# Designing a minibinder for an MmcQ/YjbR family protein

Our target is an MmcQ/YjbR family DNA-binding protein from Actinomycetes.

Target sequence: MITVDQVRPIALALPRAYETVVRDRITFRAGRLVFLAFSRDETVMGVGFPKEEREAMVAAEPEKFALPRKSDMRYNWIHVRLDAVDLDEVRELVIDGWKMCVPKSVAAQIN

Starting minibinder: NPVYDEFEKVYQFLRRILKRVEARLARLGAPESKVKIVEDLRKQYEEVEKAYKKILASGKEDNELVKKLTEKLKKIKEKVVYFIFHILY

Modelled complex:
Amino acid sequence: MITVDQVRPIALALPRAYETVVRDRITFRAGRLVFLAFSRDETVMGVGFPKEEREAMVAAEPEKFALPRKSDMRYNWIHVRLDAVDLDEVRELVIDGWKMCVPKSVAAQIN
Amino acid sequence: NPVYDEFEKVYQFLRRILKRVEARLARLGAPESKVKIVEDLRKQYEEVEKAYKKILASGKEDNELVKKLTEKLKKIKEKVVYFIFHILY
């Protein structure tokens, strides 16, 4: 299972990224925007993801992805099961989520 | 430029979803008929990607061509979404 300790260096390598804790959940922000947050039991990571696309992602790989809770459906957010993904997948998801939260010039720094 | 922004939105959706569908087909050991549908959609996506990269390399904005490429990607997206919900399983 992918751990917070494995994801943390990926997240913190991104420009403007910093770690905080919100209601006992390890959370990563770029400025005011949250791009990554872990469930309290650290089995699920929430990450920025276009809301128009997430149903297709869940349908394509339901063992890996889930819709967020009902109260979070209005946000660009998707849930990722950490026991079902590898680190390369996580890196891609985290970077894509972070790119949604920074200006294009900053996002362009990361390939 | 909102024309390029619209293109990028569909372009990045297809990058993510084609990769996932291809991985899923491999994991399922899917029949050749399903694999070939997705291979054809990947080829169409790559043709649009090549045309778009040529526009970027030119250094000139071409909103009309980017709009046409966006419409091609939207058609590919419709077929990929249909495949996911009606064919994949």
């Amino acid at each position: 299972m992918i751990t917070v300790d494995q994801v943390r260096p990926i997240a913190l390598a991104l420009p403007r990224a910093y770690e905080t804790v919100v209601r006992d959940r390890i959370t990563f922000r770029a400025g005011r925007l949250v791009f990554l947050a872990f469930s309290r039991d650290e089995t699920v990571m929430g990450v920025g993801f276009p809301k128009e696309e997430r149903e297709a992602m869940v349908a394509a790989e339901p063992e890996k992805f889930a819709l967020p809770r009902k109260s979070d459906m209005r946000y660009n957010w998707i849930h990722v099961r950490l026991d079902a993904v590898d680190l390369d997948e996580v890196r891609e998801l985290v970077i894509d989520g972070w790119k949604m939260c920074v200006p294009k010039s900053v996002a362009a720094q990361i390939n | 430029n909102p024309v390029y922004d619209e293109f990028e939105k569909v372009y990045q959706f297809l990058r993510r979803i084609l990769k996932r569908v291809e991985a899923r087909l491999a994991r399922l050991g899917a029949p050749e008929s399903k694999v070939k549908i997705v291979e054809d959609l990947r080829k169409q996506y790559e043709e649009v990607e090549k045309a778009y990269k040529k526009i970027l390399a030119s250094g000139k904005e071409d909103n009309e061509l980017v709009k046409k490429l966006t419409e091609k990607l939207k058609k590919i997206k419709e077929k990929v979404v249909y495949f996911i919900f009606h064919i994949l399983y």

Every structure and binding effect we discuss is predicted by computer rather than measured.

## Step 1: I84→E

With I84→E applied, predicted binding falls sharply. In the starting design, I84 on the binder's third helix rests against target A59 and A60. With glutamate there, the binder cannot be placed reliably at all, perhaps because a charge is poorly suited to covering alanine methyl groups. The starting design remains the current lead.

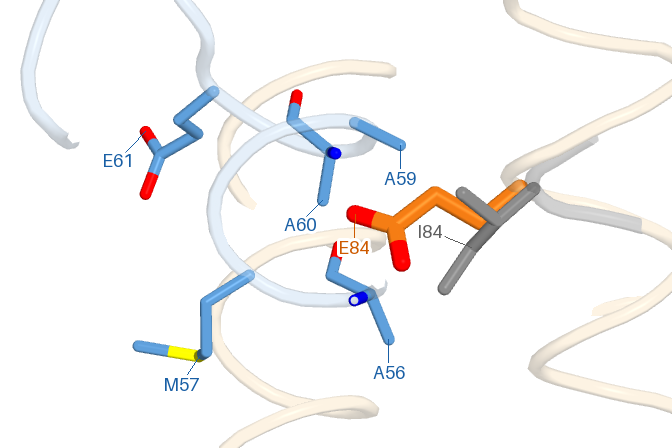
I84→E laid onto the earlier pose, with the old side chain gray, the new one orange, and target residues including A59 and A60 blue. Throughout, dashed lines are the polar contacts of just the one model drawn; the text counts only contacts that most of the models share.

## Step 2: R24→Q and F85→Y

Once R24→Q and F85→Y are introduced, the modelled interaction strengthens greatly. On helix 1, R24 forms a salt bridge with target E63. Glutamine instead hydrogen-bonds to E63 and the backbone of A60, and lies against E61. On helix 3, tyrosine keeps the phenylalanine's contact with target A59 but loses A56. We cannot divide the credit, and we carry both changes forward.

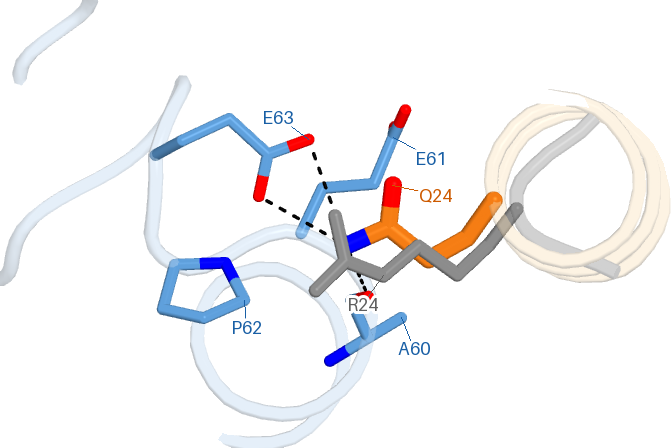
R24→Q beside target A60, E61, P62 and E63.

## Step 3: F13→K

Carrying F13→K, the design is probably a much weaker binder than the current lead. F13, on helix 1, covers target E53 and A56. Lysine stays on E53, reaches P50 and pairs with E52, but leaves A56, while binder R15 loses its bridge to target D96. New salt bridges seem a poor substitute for the ring's packing, so we keep F13.

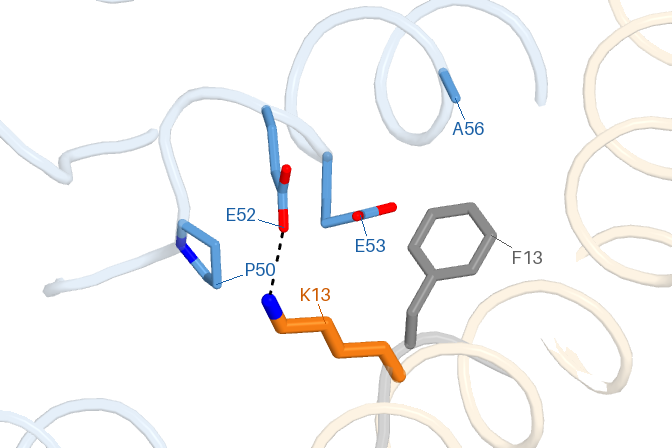
F13→K among target P50, E52, E53 and A56.

## Step 4: R15→E and I84→V

Now we assess the variant with R15→E and I84→V, and its computed binding is weaker than the current lead's. Reversing the charge at 15, on helix 1, removes salt bridges to target E92 and D96. Valine, like isoleucine, still meets target A59 and A60. That makes the charge reversal the likelier cause, though it is not tested alone. We keep neither change.

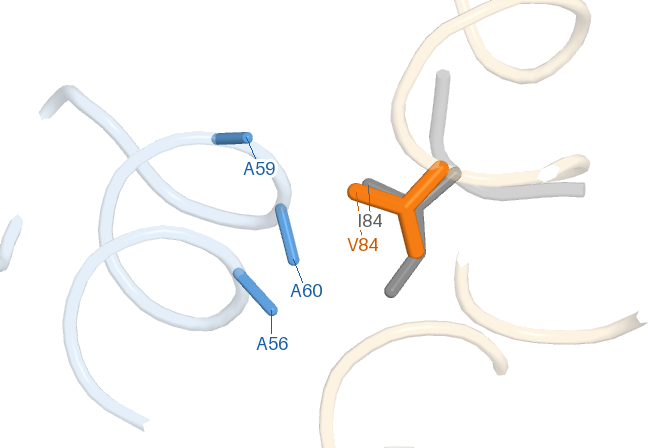
I84→V facing target A56, A59 and A60.

## Step 5: L88→Q and Y89→R

With L88→Q and Y89→R, the binder likely ranks alongside the current lead. In the binder's terminal loop, L88 touches target A60 and Y89 hydrogen-bonds to that residue's backbone. Afterward, Q88 supplies a backbone bond and R89 finds no lasting partner. The exchange may simply balance out, and the current lead stays.

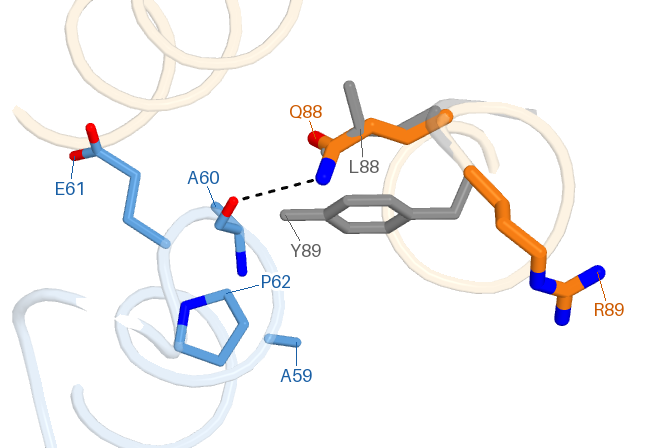
L88→Q and Y89→R near target A59 through P62.

## Step 6: A23→R

Next comes the binder carrying A23→R, which is predicted to outperform the current lead. Alanine at this helix 1 position only grazes target E61. Arginine extends along target E89 and forms salt bridges with it and D86. A long, positive side chain apparently reaches acidic groups that alanine cannot. We adopt R23.

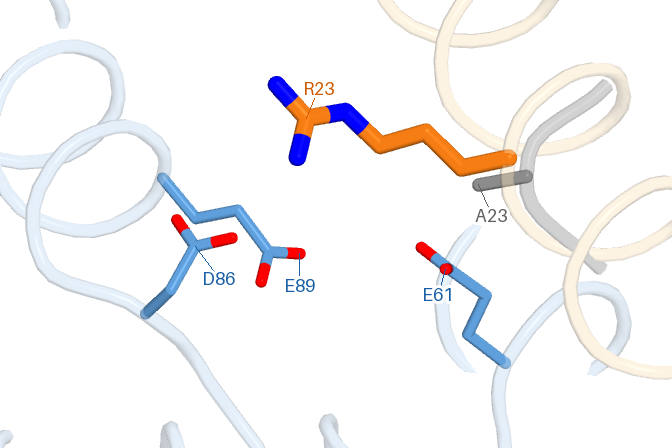
A23→R with target E61, D86 and E89.

## Step 7: R23→K

With R23→K applied, binding is expected to decline. Lysine keeps the bridge to target E89, but loses the packing there and the bridge to D86, and its charge sits near target K64. Positive charge alone seems insufficient; arginine's longer reach and broad, flat tip may matter too. R23 stays.

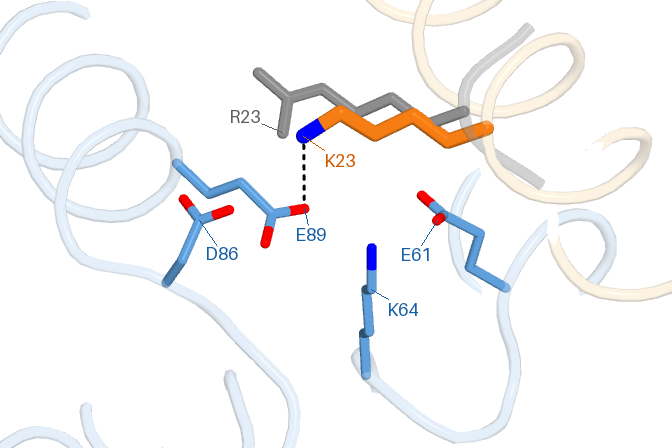
R23→K with target E61, K64, D86 and E89.

## Step 8: R20→Q and Q24→H

Once R20→Q and Q24→H are introduced, the predicted interaction weakens markedly. R20, on helix 1, lies against target M57, E61 and F65 and bridges to E61, E89 and E92. Glutamine retains the packing and hydrogen-bonds to target K64, but gives up the bridges. Histidine at 24 still touches target E61 but drops the hydrogen bonds to A60 and E63. Either loss could matter, and we discard the pair.

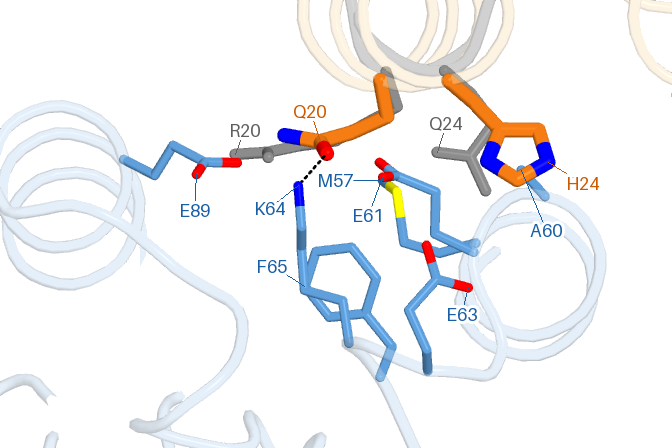
R20→Q and Q24→H near target M57, E61, E63, K64 and F65.

## Step 9: K9→Y and F13→V

Carrying K9→Y and F13→V, the design is expected to bind far more weakly than the current lead. On helix 1, K9 hardly reaches target E53, whereas tyrosine hydrogen-bonds to E52. Valine at 13 touches target P50 and E53 but misses A56, as does binder I17 now. The uncovered A56 recalls step 3, although either change could contribute. We keep neither.

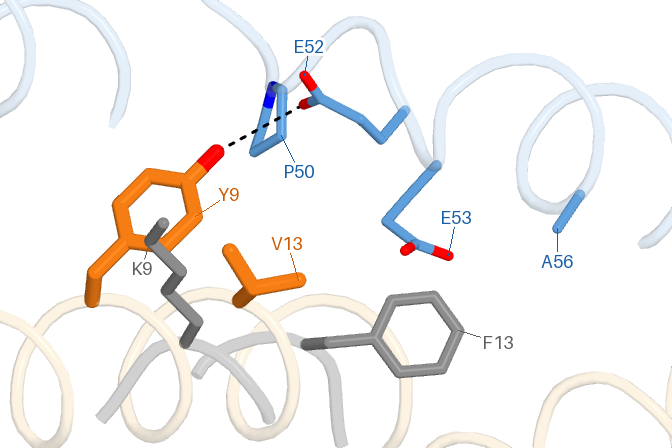
K9→Y and F13→V by target P50, E52, E53 and A56.

## Step 10: R20→N and I84→W

We turn to the variant with R20→N and I84→W, and its modelled binding is far weaker than the current lead's. No trustworthy arrangement of the complex emerges, so we have no new contacts to explain this. Asparagine cannot make R20's salt bridges, and tryptophan may be too bulky against target A59 and A60, but these are conjectures. Both changes are dropped.

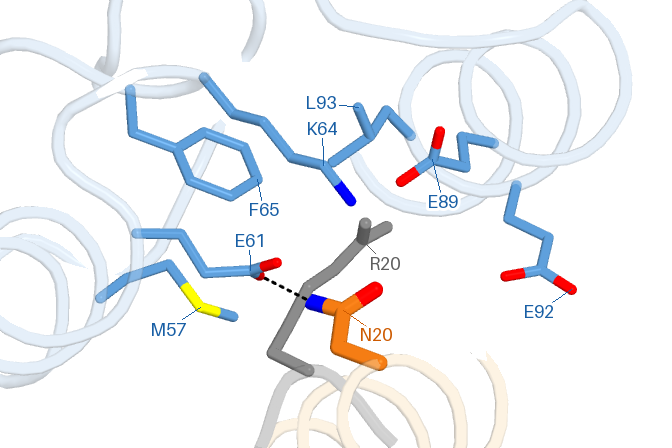
R20→N with target M57, E61, F65, E89 and E92.

## Step 11: R16→N

With R16→N, the binder likely ranks far below the current lead. R16, on helix 1, leans on target F49 and pairs with E53. The shorter, neutral asparagine holds on to neither. Binder R20 and R23 also lose their bridges to target E92 and D86, respectively, suggesting that R16 helps seat the whole helix. We retain it.

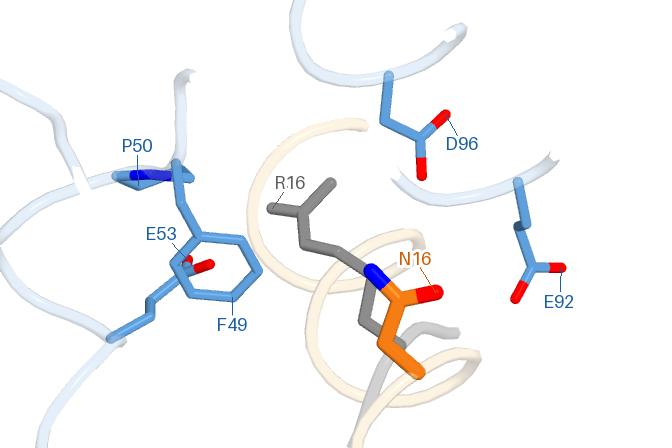
R16→N near target F49, E53, E92 and D96.

## Step 12: D5→E and F13→H

Here is the binder carrying D5→E and F13→H, which is predicted to underperform the current lead by a wide margin. Early in helix 1, D5 bridges to target K104, yet glutamate scarcely meets it despite having the same charge. Histidine at 13 keeps target E53 but loses A56, as lysine and valine do. The two effects cannot be separated, and we set both changes aside.

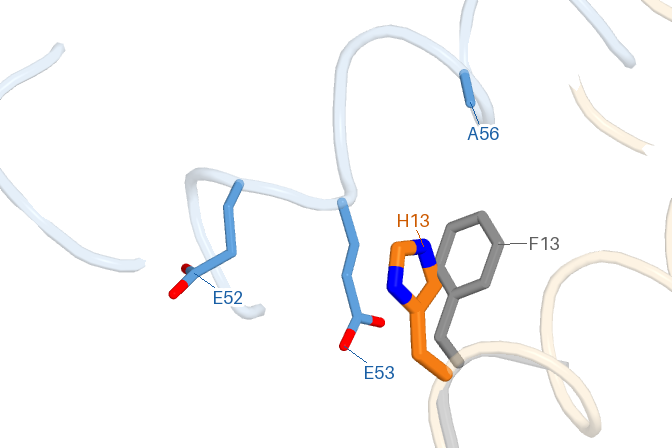
F13→H beside target E52, E53 and A56.

## Step 13: R20→A and R27→K

With R20→A and R27→K applied, predicted binding is enhanced. Alanine still touches target M57 and E61. It gives up F65 and the arginine's salt bridges, but also removes a positive charge near target K64. Binder R23 now engages target E61 in place of D86, and binder R16 gains contact with target M57. Farther along helix 1, K27 preserves the arginine's packing and bridge with target E63.

Why might this help? Perhaps a small residue at 20 lets its neighbours settle better, though neither change is tested alone. Both enter the current lead.

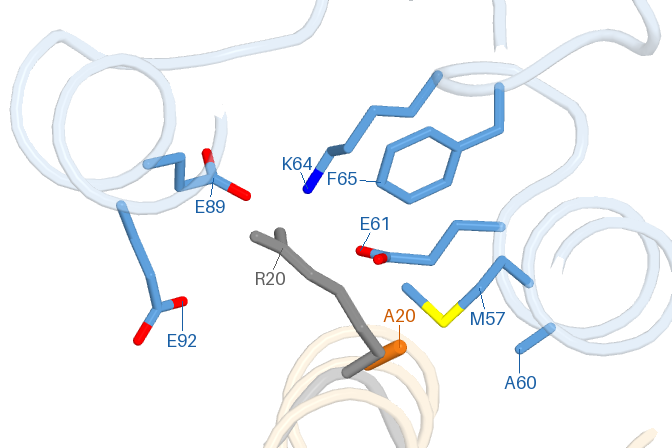
R20→A with target M57, E61, K64, F65, E89 and E92.

## Step 14: Y89→E

Once Y89→E is introduced, the computed interaction persists essentially unaltered. The binder's last residue loses its hydrogen bond to the backbone of target A60 and makes no stable replacement, while binder Q24 gains contact with A60. That terminal bond appears dispensable. With nothing gained overall, we keep Y89.

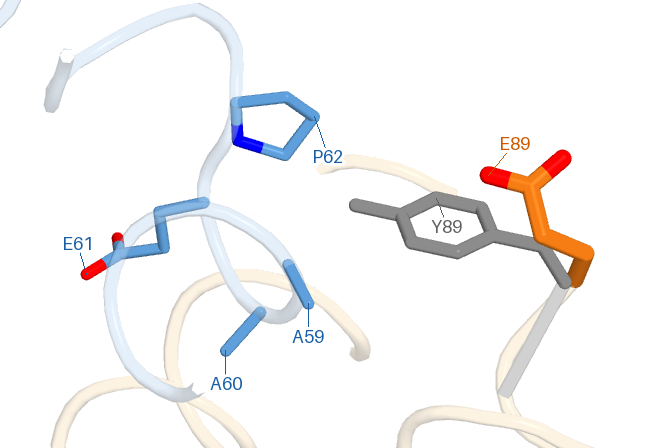
Y89→E near target A59 through P62.

## Step 15: R23→S

Carrying R23→S, the design is probably a weaker binder than the current lead. R23 now lies against target E61 and E89 and forms salt bridges with them, whereas serine only brushes E61 and K64. As with alanine and lysine, the result suggests that this position needs arginine's combination of reach and charge. R23 remains.

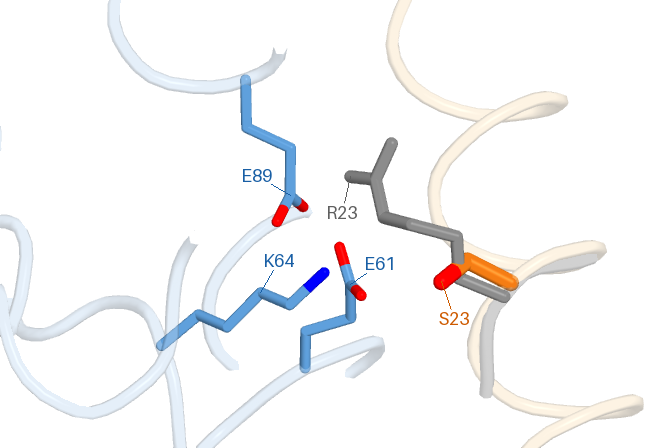
R23→S facing target E61, K64 and E89.

## Step 16: A20→Y

Now we assess the A20→Y variant, and its predicted binding is much weaker than the current lead's. Tyrosine keeps the contacts with target M57 and E61 and adds F65. However, binder R23 loses its hold on target E61, and binder R15 its bridge to target E92. The ring plausibly disrupts neighbouring interactions without supplying salt bridges of its own, as arginine does. We keep A20.

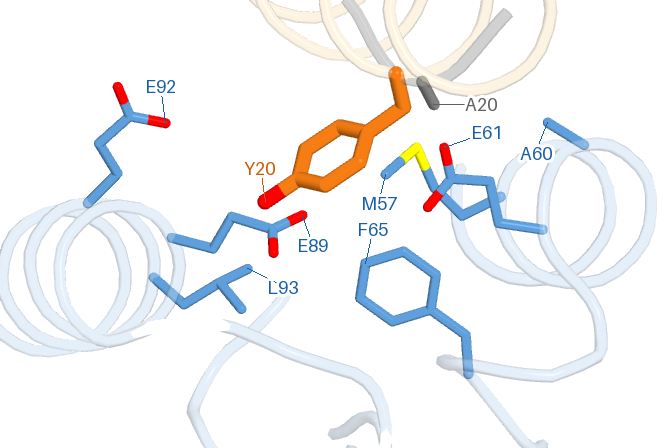
A20→Y among target M57, E61, F65 and E92.

## Step 17: Y85→S

With Y85→S, the binder likely ranks level with the current lead. The tyrosine on helix 3 rests on target A59, while serine makes no sustained contact. The ring therefore seems to add little here, which hints that Q24 matters more in step 2. The current lead is unchanged.

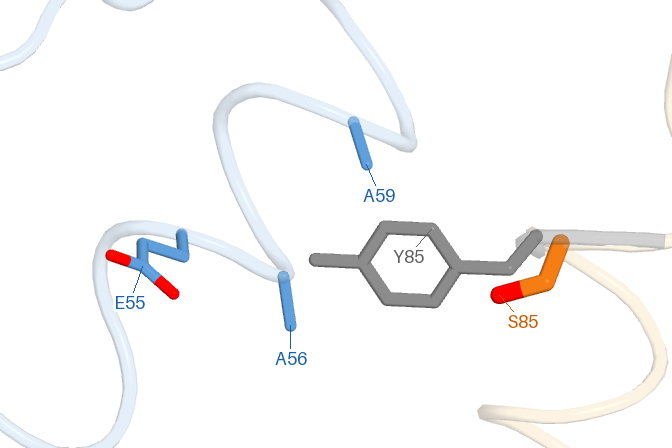
Y85→S near target E55, A56 and A59.

## What this target wants

Our best design is the one from step 13, predicted to bind far better than the start. It carries R20→A, A23→R, R24→Q, R27→K and F85→Y.

Final sequence: NPVYDEFEKVYQFLRRILKAVERQLAKLGAPESKVKIVEDLRKQYEEVEKAYKKILASGKEDNELVKKLTEKLKKIKEKVVYFIYHILY

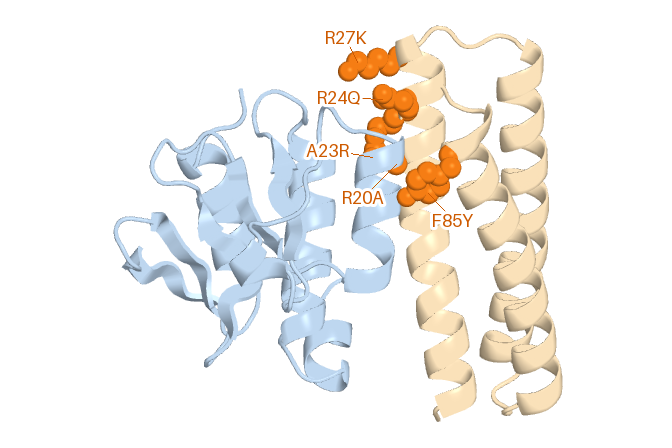
The final complex, with the target pale blue, the binder pale orange, and side chains that differ from the start as orange spheres.

The predictions favor nonpolar cover for target A56, M57, A59 and A60, supplied by binder F13, I17 and I84. Phenylalanine is preferred at 13, where every replacement we see loses A56.

Around that patch, they favor long, positive side chains facing the target's acidic residues: R16 for E53 and D96, R23 for E61 and E89, and probably R15 for E92 and D96. On the evidence of paired changes, they also favor a small alanine at binder position 20 and a hydrogen-bonding glutamine at 24. Positions 85, 88 and 89 look tolerant.

Finally, the predictions argue against an acid at 84 and probably at 15, a bulky ring at 20, and shorter substitutes for R16 or R23. They favor a new contact only when it outweighs what the neighbouring residues give up.